Side-chain changes in a minibinder for a protein-tyrosine-phosphatase

Target, a protein-tyrosine-phosphatase from Phycisphaerae: MTAPSARSILFVCMGNICRSPMAEAMFKHQAVLRGVEGEFTVDSAGTGGWHAGSPPDERMQQTARKHGVDMDCRARQVRSSDFREFDLIICMDRENHANLLRAGAPPDRTRLMLDYHPDDRHQEVPDPYYGEHDGFQLVFELLQVGCEGLLDDLLSSDS

Starting binder: YLSLEEMFEEFLEEVDLDPEQREAAEKEFERMKKGLAEQGIDDPEKYEENFELFARWLRKHLLA

In silico complex, binder last:
Amino acid sequence: MTAPSARSILFVCMGNICRSPMAEAMFKHQAVLRGVEGEFTVDSAGTGGWHAGSPPDERMQQTARKHGVDMDCRARQVRSSDFREFDLIICMDRENHANLLRAGAPPDRTRLMLDYHPDDRHQEVPDPYYGEHDGFQLVFELLQVGCEGLLDDLLSSDS
Amino acid sequence: YLSLEEMFEEFLEEVDLDPEQREAAEKEFERMKKGLAEQGIDDPEKYEENFELFARWLRKHLLA
């Protein structure tokens, strides 16, 4: 007999205004489409605390809305209780990962978002905040595929 | 422990910002101060942790 698959997921980036709130919204959206929304507790947070209380970046919101995805969270900083309360902590890049481990995140439950992307040429979700081109669309597309892979993994349980 | 203002002044002395970059950096710094205050973060150790992330972020994305 194996433990049930993870049911609580925390998405983490640096500021919690672009990448991690997009991942949170994307995962919730995909869970609704599959009829499993109620099976998951999903949240997002930042390794830095200075955007706390802010809505998602307006540019990220507009990109998501163009694709029918609403972002309705508020930014917050990661806290130590998150490391006890969430089954999985999913971060956007290697810098996020290192900072989470330094803050006490459990190594066996802290993973990169794009580990769930089937194309291994995509290893990190880039920070779009000062990007020049359509960096928000790139982030959206990477997270769409990454969250689909994560949800597939969680629902397929090898037990 | 340095104050957030002292840390930012040190950062500004270390980097060569044109006027637009300086204005952007100052705007982001004020946002950072306001955000930490709104979260109730006023511990000097937490200031250093957050400023380290902030400064690295500025170098990576504003000055690159």
């Amino acid at each position: 007999m194996t433990a049930p698959s993870a049911r609580s997921i925390l998405f983490v980036c640096m500021g919690n205004i672009c990448r991690s709130p997009m991942a949170e919204a994307m995962f919730k959206h995909q869970a609704v489409l599959r009829g499993v929304e109620g099976e998951f507790t999903v949240d997002s947070a930042g390794t830095g605390g200075w955007h706390a209380g802010s809505p998602p970046d307006e540019r990220m919101q507009q990109t998501a809305r163009k694709h029918g995805v609403d972002m309705d969270c508020r930014a917050r900083q990661v806290r130590s209780s998150d490391f006890r309360e969430f089954d999985l902590i999913i971060c956007m890049d290697r810098e996020n990962h290192a900072n989470l481990l330094r803050a006490g995140a459990p190594p066996d439950r802290t993973r990169l978002m794009l580990d769930y992307h089937p194309d291994d040429r995509h290893q990190e979700v880039p920070d779009p905040y000062y990007g020049e081109h359509d960096g928000f669309q790139l982030v959206f597309e990477l997270l769409q595929v990454g969250c689909e892979g994560l949800l597939d993994d969680l629902l397929s349980s090898d037990s | 422990y340095l104050s957030l203002e002292e840390m930012f002044e040190e950062f500004l002395e270390e980097v060569d910002l044109d006027p637009e970059q300086r204005e952007a950096a100052e705007k982001e710094f004020e946002r950072m101060k306001k955000g930490l205050a709104e979260q109730g973060i006023d511990d000097p150790e937490k200031y250093e942790e957050n400023f380290e992330l902030f400064a690295r972020w500025l170098r990576k994305h504003l000055l690159a």

The structures and outcomes described here are a model's predictions, and none has been measured.

Problem: Binder Arg31, in helix 2, hydrogen-bonds to target Tyr129. In the model, does changing arginine 31 to isoleucine tighten or loosen the complex?

Solution: It tightens the modelled complex, so this variant becomes the parent, the design on which further changes are made. Ile31 only grazes target His51, while binder Arg56 now rests against target Glu95. The lost hydrogen bond seems dispensable, perhaps because a long, flexible arginine is costly to hold still.

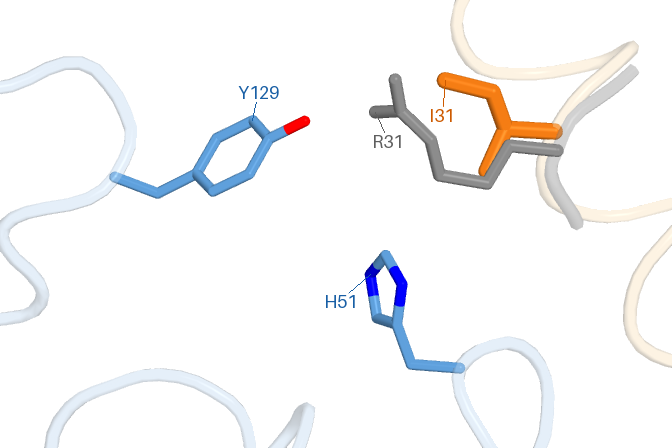
Arginine 31 to isoleucine near target His51 and Tyr129, with the old side chain gray, the new one orange and target residues blue. Here and below, any dashes link polar atoms that lie close in one sampled model; some don't hold up in repeat predictions, and the text doesn't count them.

Problem: Binder Glu28, in helix 2, hydrogen-bonds to and lies against target Tyr129 and Tyr130. Does changing glutamate 28 to aspartate reduce predicted binding?

Solution: No, predicted binding increases, and this becomes the parent. Asp28 still bonds to both tyrosines, and binder Leu58 gains contact with Tyr130. The shorter acid probably makes the same bonds with less freedom to lose.

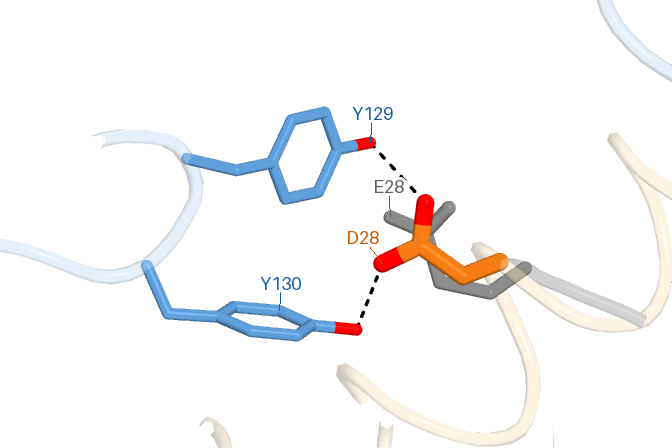
Glutamate 28 to aspartate, with target Tyr129 and Tyr130.

Problem: Binder Met32, in helix 2, lies against target Trp50. Would changing methionine 32 to phenylalanine be worth keeping?

Solution: No, predicted binding declines, and the parent stays. Phe32 still meets Trp50, but binder Asn50 no longer does. In this parent, the rigid ring may disturb its neighbours' fit.

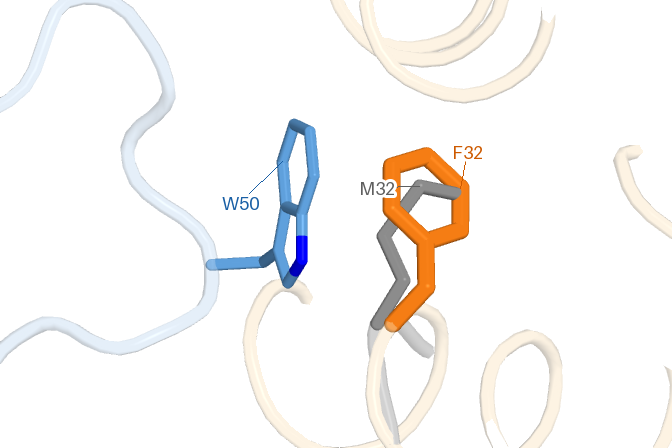
Methionine 32 to phenylalanine, with target Trp50.

Problem: Binder Asn50, in helix 3, hydrogen-bonds to the backbone of target Gly49 and touches target Trp50. Binder Lys60 grazes target Asp93 and Glu95, while binder Glu38 and Ala55 have no lasting contact. Could changing glutamate 38 to aspartate, asparagine 50 to glutamine, alanine 55 to serine and lysine 60 to arginine give a tighter hold?

Solution: Yes, the predicted hold is tighter, and all four carry forward. Gln50 keeps the backbone bond but leaves Trp50, and Arg60 forms salt bridges with target Glu95 and Glu124. Asp38 and Ser55 stay clear of the target. No single change can be credited.

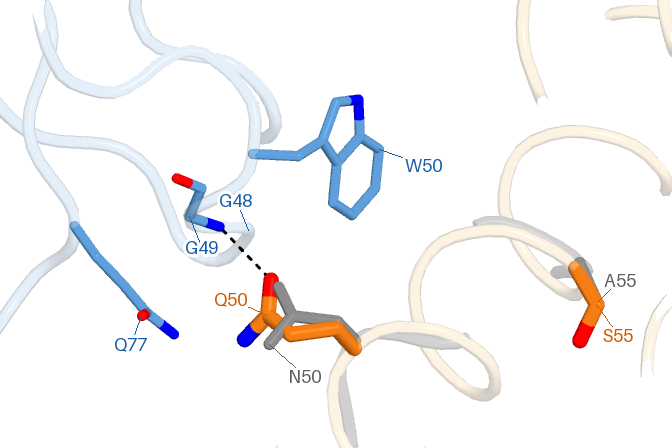
Asparagine 50 to glutamine and alanine 55 to serine, with target Gly48, Gly49, Trp50 and Gln77.

Problem: Binder Gly35, in helix 2, just brushes target Trp50. What would you expect from changing glycine 35 to glutamate?

Solution: Expect much weaker binding, so the parent stays. Glu35 presses on Trp50, but binder Leu36 loses that ring and binder Gln39 loses its packing against target Ala52. Glycine probably leaves room that the target's loop needs.

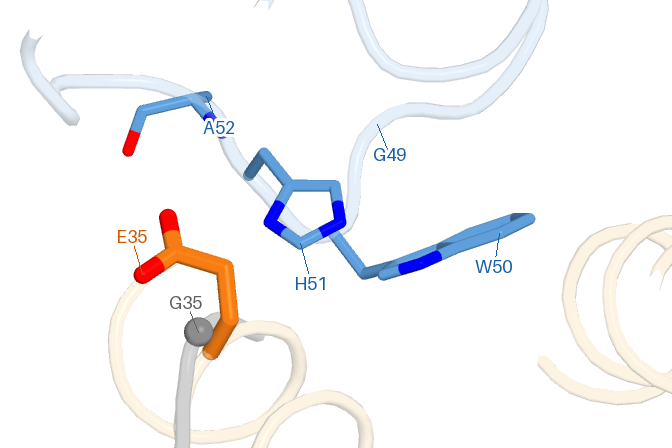
Glycine 35 to glutamate, with target Gly49, Trp50, His51 and Ala52.

Problem: Binder Met32 still rests on target Trp50. Does changing methionine 32 to serine tighten or loosen the modelled complex?

Solution: It loosens it greatly in the model, and the change is dropped. No reliable bound arrangement emerges. Small, polar serine probably cannot provide the nonpolar surface that tryptophan needs.

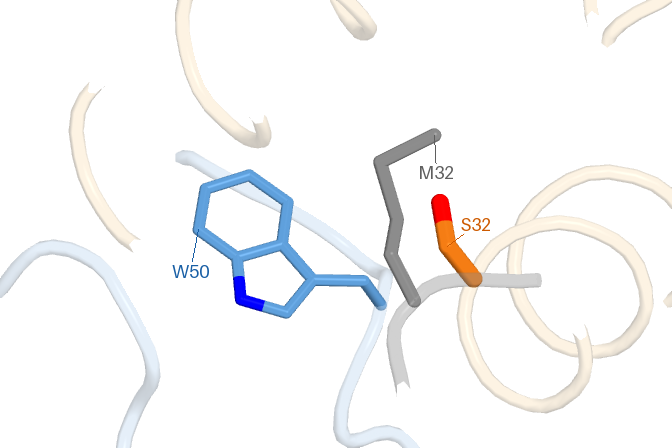
Methionine 32 to serine, with target Trp50.

Problem: Binder Asp28 hydrogen-bonds to and touches target Tyr129 and Tyr130. Does changing aspartate 28 to glutamate reduce predicted binding?

Solution: Yes, predicted binding falls sharply, and Asp28 stays. Glu28 reaches the same tyrosines, but binder Leu58 loses Tyr130 and binder Arg60 loses target Glu124, although other contacts appear. Both comparisons at this position suggest that the extra length unsettles the fit around Tyr130.

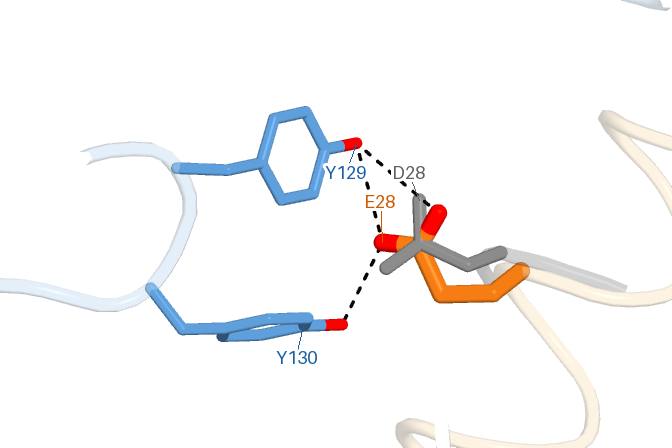
Aspartate 28 to glutamate, with target Tyr129 and Tyr130.

Problem: Binder Leu36 touches target Trp50, Gln50 bonds to the target's Gly49 backbone, and Leu58 touches target Tyr130. Binder His61 bonds to target Glu95 and lies against target Asp127. Would changing leucine 36 to arginine, glutamine 50 to glutamate, leucine 58 to methionine and histidine 61 to glutamate be worth keeping?

Solution: No, predicted binding declines, and the parent stays. Glu50 bonds to the backbone of Gly49 and Trp50, and Met58 keeps Tyr130. However, Arg36 has no lasting contact, and Glu61 sits near the like charges of target Asp93 and Asp127. Lost packing and repulsion are plausible causes, though neither is isolated.

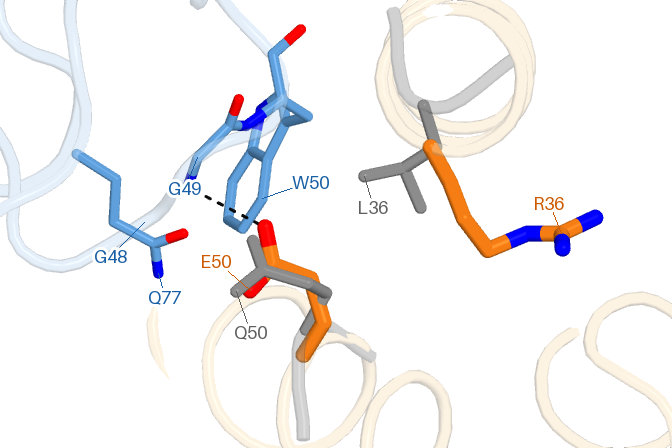
Glutamine 50 to glutamate and leucine 36 to arginine, with target Gly48, Gly49, Trp50 and Gln77.

Problem: Binder Arg60, in helix 3, forms salt bridges with target Glu95 and Glu124. Could changing arginine 60 to lysine give a tighter hold?

Solution: No, the predicted hold stays similar, and Arg60 remains. Lys60 pairs with Glu95 alone, so the bridge to Glu124 apparently adds little.

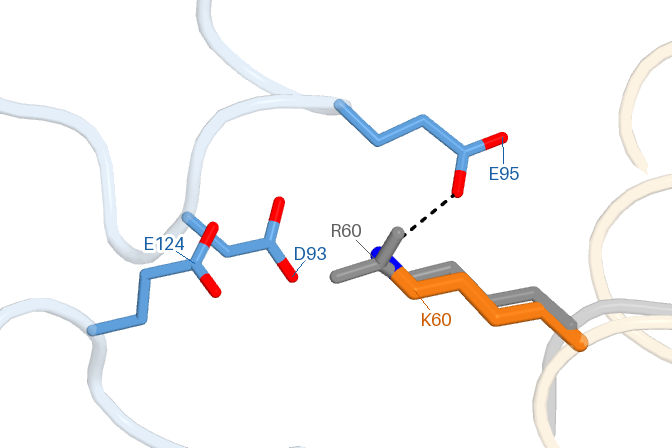
Arginine 60 to lysine, with target Asp93, Glu95 and Glu124.

Problem: Binder His61, in helix 3, bonds to target Glu95 and touches target Asp127. What would you expect from changing histidine 61 to glutamine?

Solution: Expect roughly unchanged binding, so the parent stays. Gln61 bonds to Asp127 instead and reaches target Tyr130, while binder Arg60 loses target Glu124. Gains and losses may cancel.

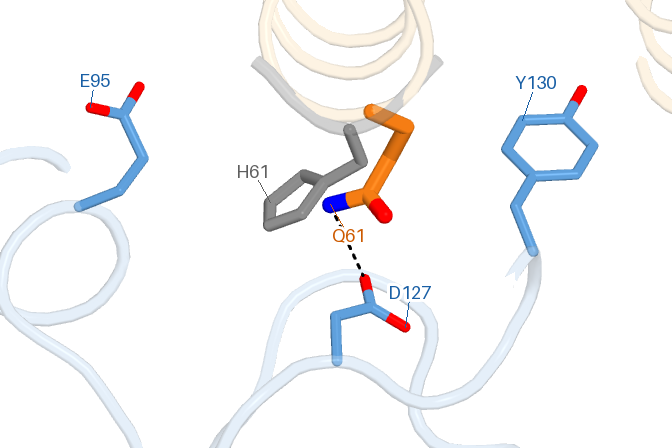
Histidine 61 to glutamine, with target Glu95, Asp127 and Tyr130.

Problem: Binder Met32 sits against target Trp50. Does changing methionine 32 to valine tighten or loosen the modelled complex?

Solution: Neither; the modelled complex is about as tight, and Met32 remains. Val32 still touches Trp50. Set beside serine, this suggests that nonpolar character matters more than length.

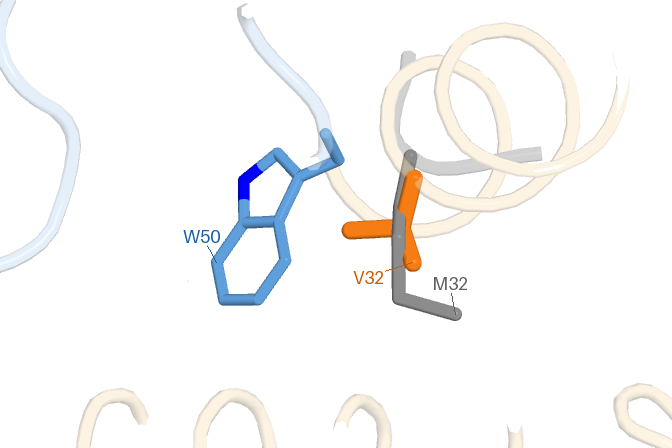
Methionine 32 to valine, with target Trp50.

Problem: Binder Leu58, in helix 3, rests on target Tyr130. Does changing leucine 58 to tryptophan reduce predicted binding?

Solution: Yes, the predicted reduction is large, and Leu58 stays. Trp58 still meets Tyr130, so the contacts do not explain the loss. The double ring may be too bulky for this spot.

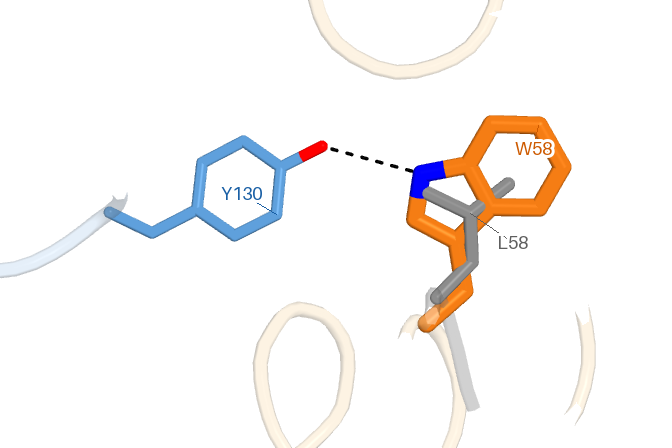
Leucine 58 to tryptophan, with target Tyr130.

Problem: Binder Arg60 lies along target Glu95 and pairs with its charge and that of Glu124. Would changing arginine 60 to isoleucine be worth keeping?

Solution: Not especially; predicted binding barely changes, and Arg60 stays. Ile60 touches Glu95 but cannot form salt bridges. Charge here seems optional, perhaps because water competes well for these partners.

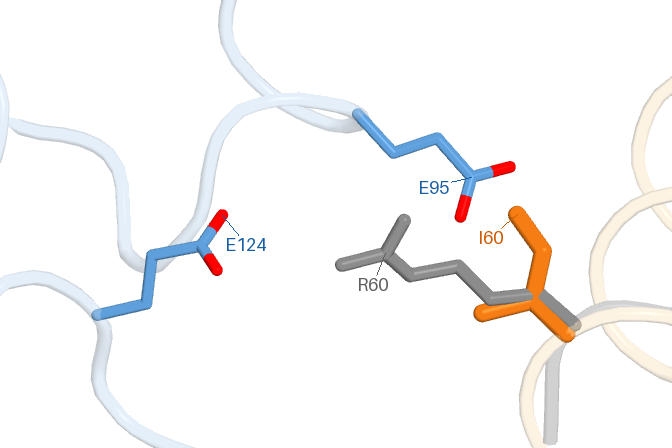
Arginine 60 to isoleucine, with target Glu95 and Glu124.

Problem: In binder helix 3, Lys46 has no lasting target contact, while His61 meets target Glu95 and Asp127. Could changing lysine 46 to valine and histidine 61 to leucine give a tighter hold?

Solution: Yes, the predicted hold is tighter, and this becomes the parent. Leu61 lies against target Asp127 and Tyr130, binder Ala24 reaches Tyr130, and binder Gln50 bonds to target Gln77. Leucine may suit the tyrosine ring, but Gln61 gained these same contacts without benefit, and Val46 could contribute despite not touching the target.

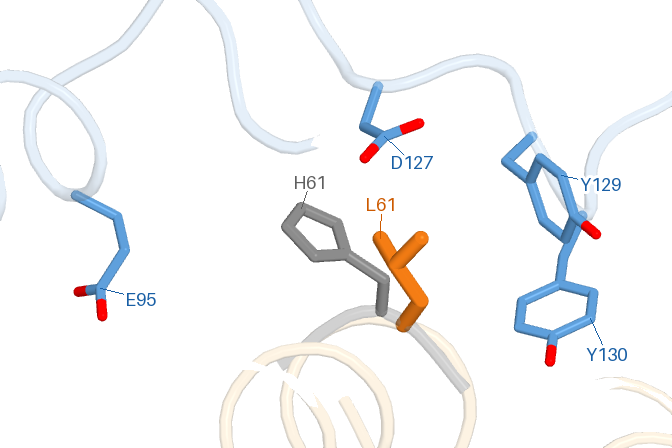
Histidine 61 to leucine, with target Glu95, Asp127, Tyr129 and Tyr130.

Problem: In this parent, binder Met32 again contacts target Trp50. What would you expect from changing methionine 32 to phenylalanine now?

Solution: Expect roughly unchanged binding, so Met32 stays. Phe32 touches Trp50 as before. Its earlier cost may have depended on binder Asn50, whose replacement has no Trp50 contact to lose.

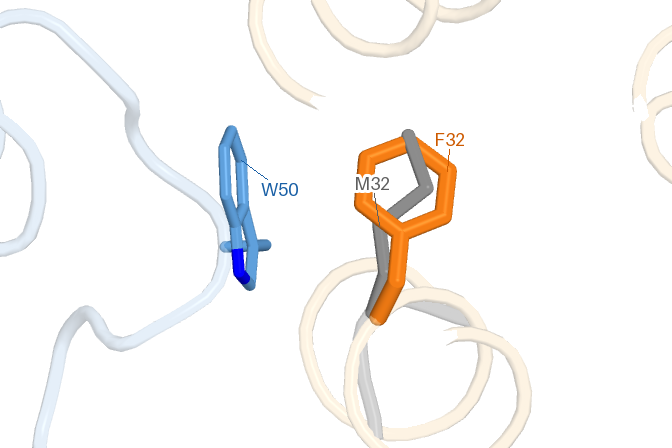
Methionine 32 to phenylalanine in the current parent, with target Trp50.

Problem: Binder Glu5, in helix 1, has no lasting target contact. Does changing glutamate 5 to aspartate tighten or loosen the modelled complex?

Solution: Neither; the modelled complex is essentially unchanged, and Glu5 stays. Asp5 keeps the charge and is also away from the target, which probably explains the indifference.

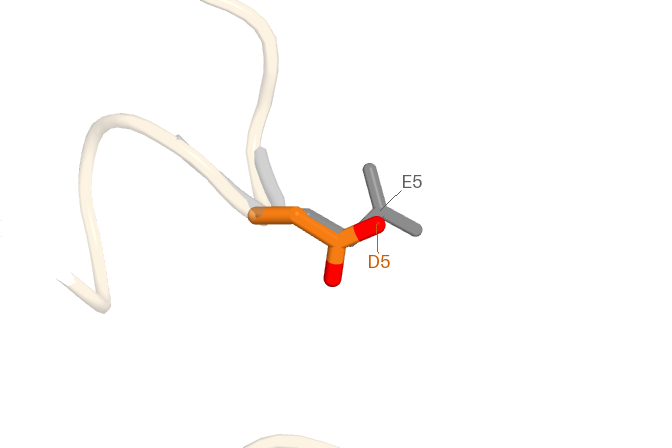
Glutamate 5 to aspartate, with no target residue close enough to draw.

Problem: Binder Leu36 touches target Trp50, and binder Leu62 touches target Tyr130. Binder Gln39 and Gln50 bond to the target's Gly49 backbone, and also meet target Ala52 and Gln77, respectively. Does changing leucine 36 to asparagine, glutamine 39 to threonine, glutamine 50 to methionine and leucine 62 to tryptophan reduce predicted binding?

Solution: Yes, predicted binding drops steeply, and the parent stays. The model cannot place this variant with confidence. Asparagine offers less nonpolar surface, threonine has less reach and methionine lacks glutamine's amide, but the blame cannot be divided.

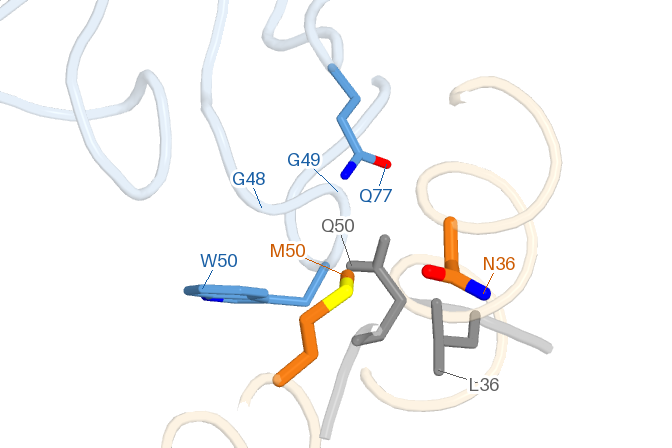
Glutamine 50 to methionine and leucine 36 to asparagine, with target Gly48, Gly49, Trp50 and Gln77.

Problem: Binder Ile31 grazes target His51 and Tyr129, Leu36 and Leu62 touch target Trp50 and Tyr130, respectively, and Gln50 bonds to target Gly49 and Gln77. Would changing isoleucine 31 to lysine, leucine 36 to histidine, glutamine 50 to asparagine and leucine 62 to phenylalanine be worth keeping?

Solution: No, predicted binding declines greatly, and all four are dropped. With no dependable bound structure, the cause is uncertain. The changes may disturb packing at both Trp50 and Tyr130.

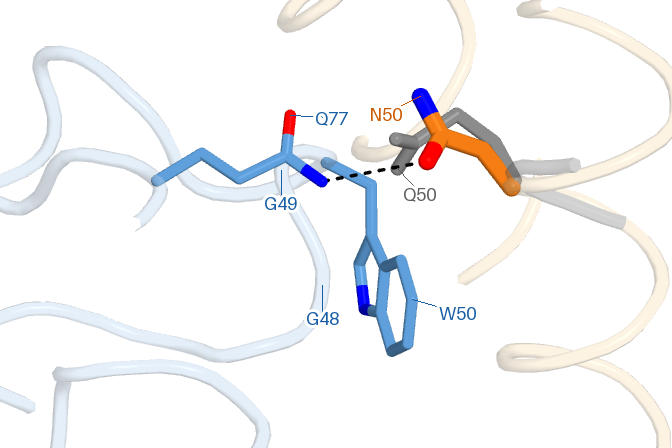
Glutamine 50 to asparagine, with target Gly48, Gly49, Trp50 and Gln77.

Problem: Binder Ala24, Leu61 and Leu62 touch target Tyr130, with Leu61 also on target Asp127. Binder Gln39 meets target Gly49 and Ala52. Could changing alanine 24 to glycine, glutamine 39 to histidine, leucine 61 to methionine and leucine 62 to phenylalanine give a tighter hold?

Solution: No, the predicted hold is much looser, and the parent stays. Gly24's backbone bonds to Tyr130, His39 bonds to Ala52's backbone, and Met61 and Phe62 keep their partners. However, binder Leu58 loses Tyr130 and binder Gln50 loses target Gln77. Crowding or a glycine-weakened helix could contribute, but neither is tested alone.

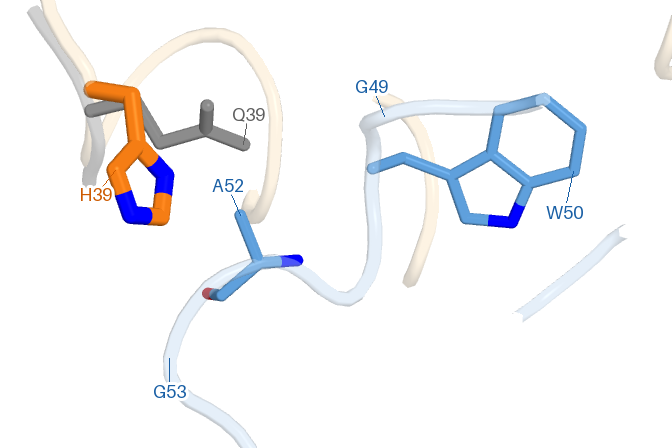
Glutamine 39 to histidine, with target Gly49, Trp50, Ala52 and Gly53.

The best design overall is the variant that introduced Val46 and Leu61, which also carries Asp28, Ile31, Asp38, Gln50, Ser55 and Arg60. It is predicted to bind far better than the starting binder, through a confidently modelled interface.

Final binder: YLSLEEMFEEFLEEVDLDPEQREAAEKDFEIMKKGLADQGIDDPEVYEEQFELFSRWLRRLLLA

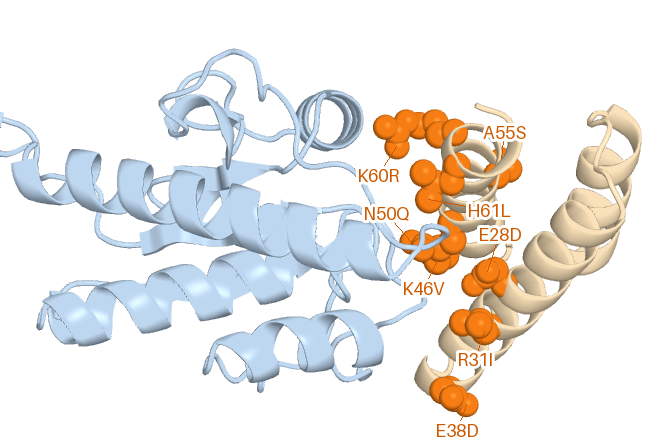
The final complex, with the target pale blue, the binder pale orange and side chains that differ from the start as orange spheres.

The predictions favor a binder that covers two aromatic patches on the target's loops. Around target Trp50, they favor nonpolar side chains at binder positions 32, 36, 53 and 54, with methionine or valine at 32 and room left by Gly35. Binder Gln39 and Gln50 bond to the neighbouring target Gly49 backbone. At target Tyr129 and Tyr130, they favor the short acid Asp28, with binder Ala24 and leucines 58, 61 and 62 gathered around Tyr130. Binder Trp57, never varied, touches both tyrosines and target Met14 and bonds to target Asp127. Binder Arg56 pairs with target Glu95, while position 60 tolerates the loss of its charge, and position 31 does better with isoleucine than arginine.

The predictions argue against serine at binder position 32, glutamate at 28 or 35, and tryptophan at 58. On weaker evidence from grouped changes, they also disfavor polar residues at 36, aromatic rings at 62, and an acid at 61 beside target Asp93 and Asp127.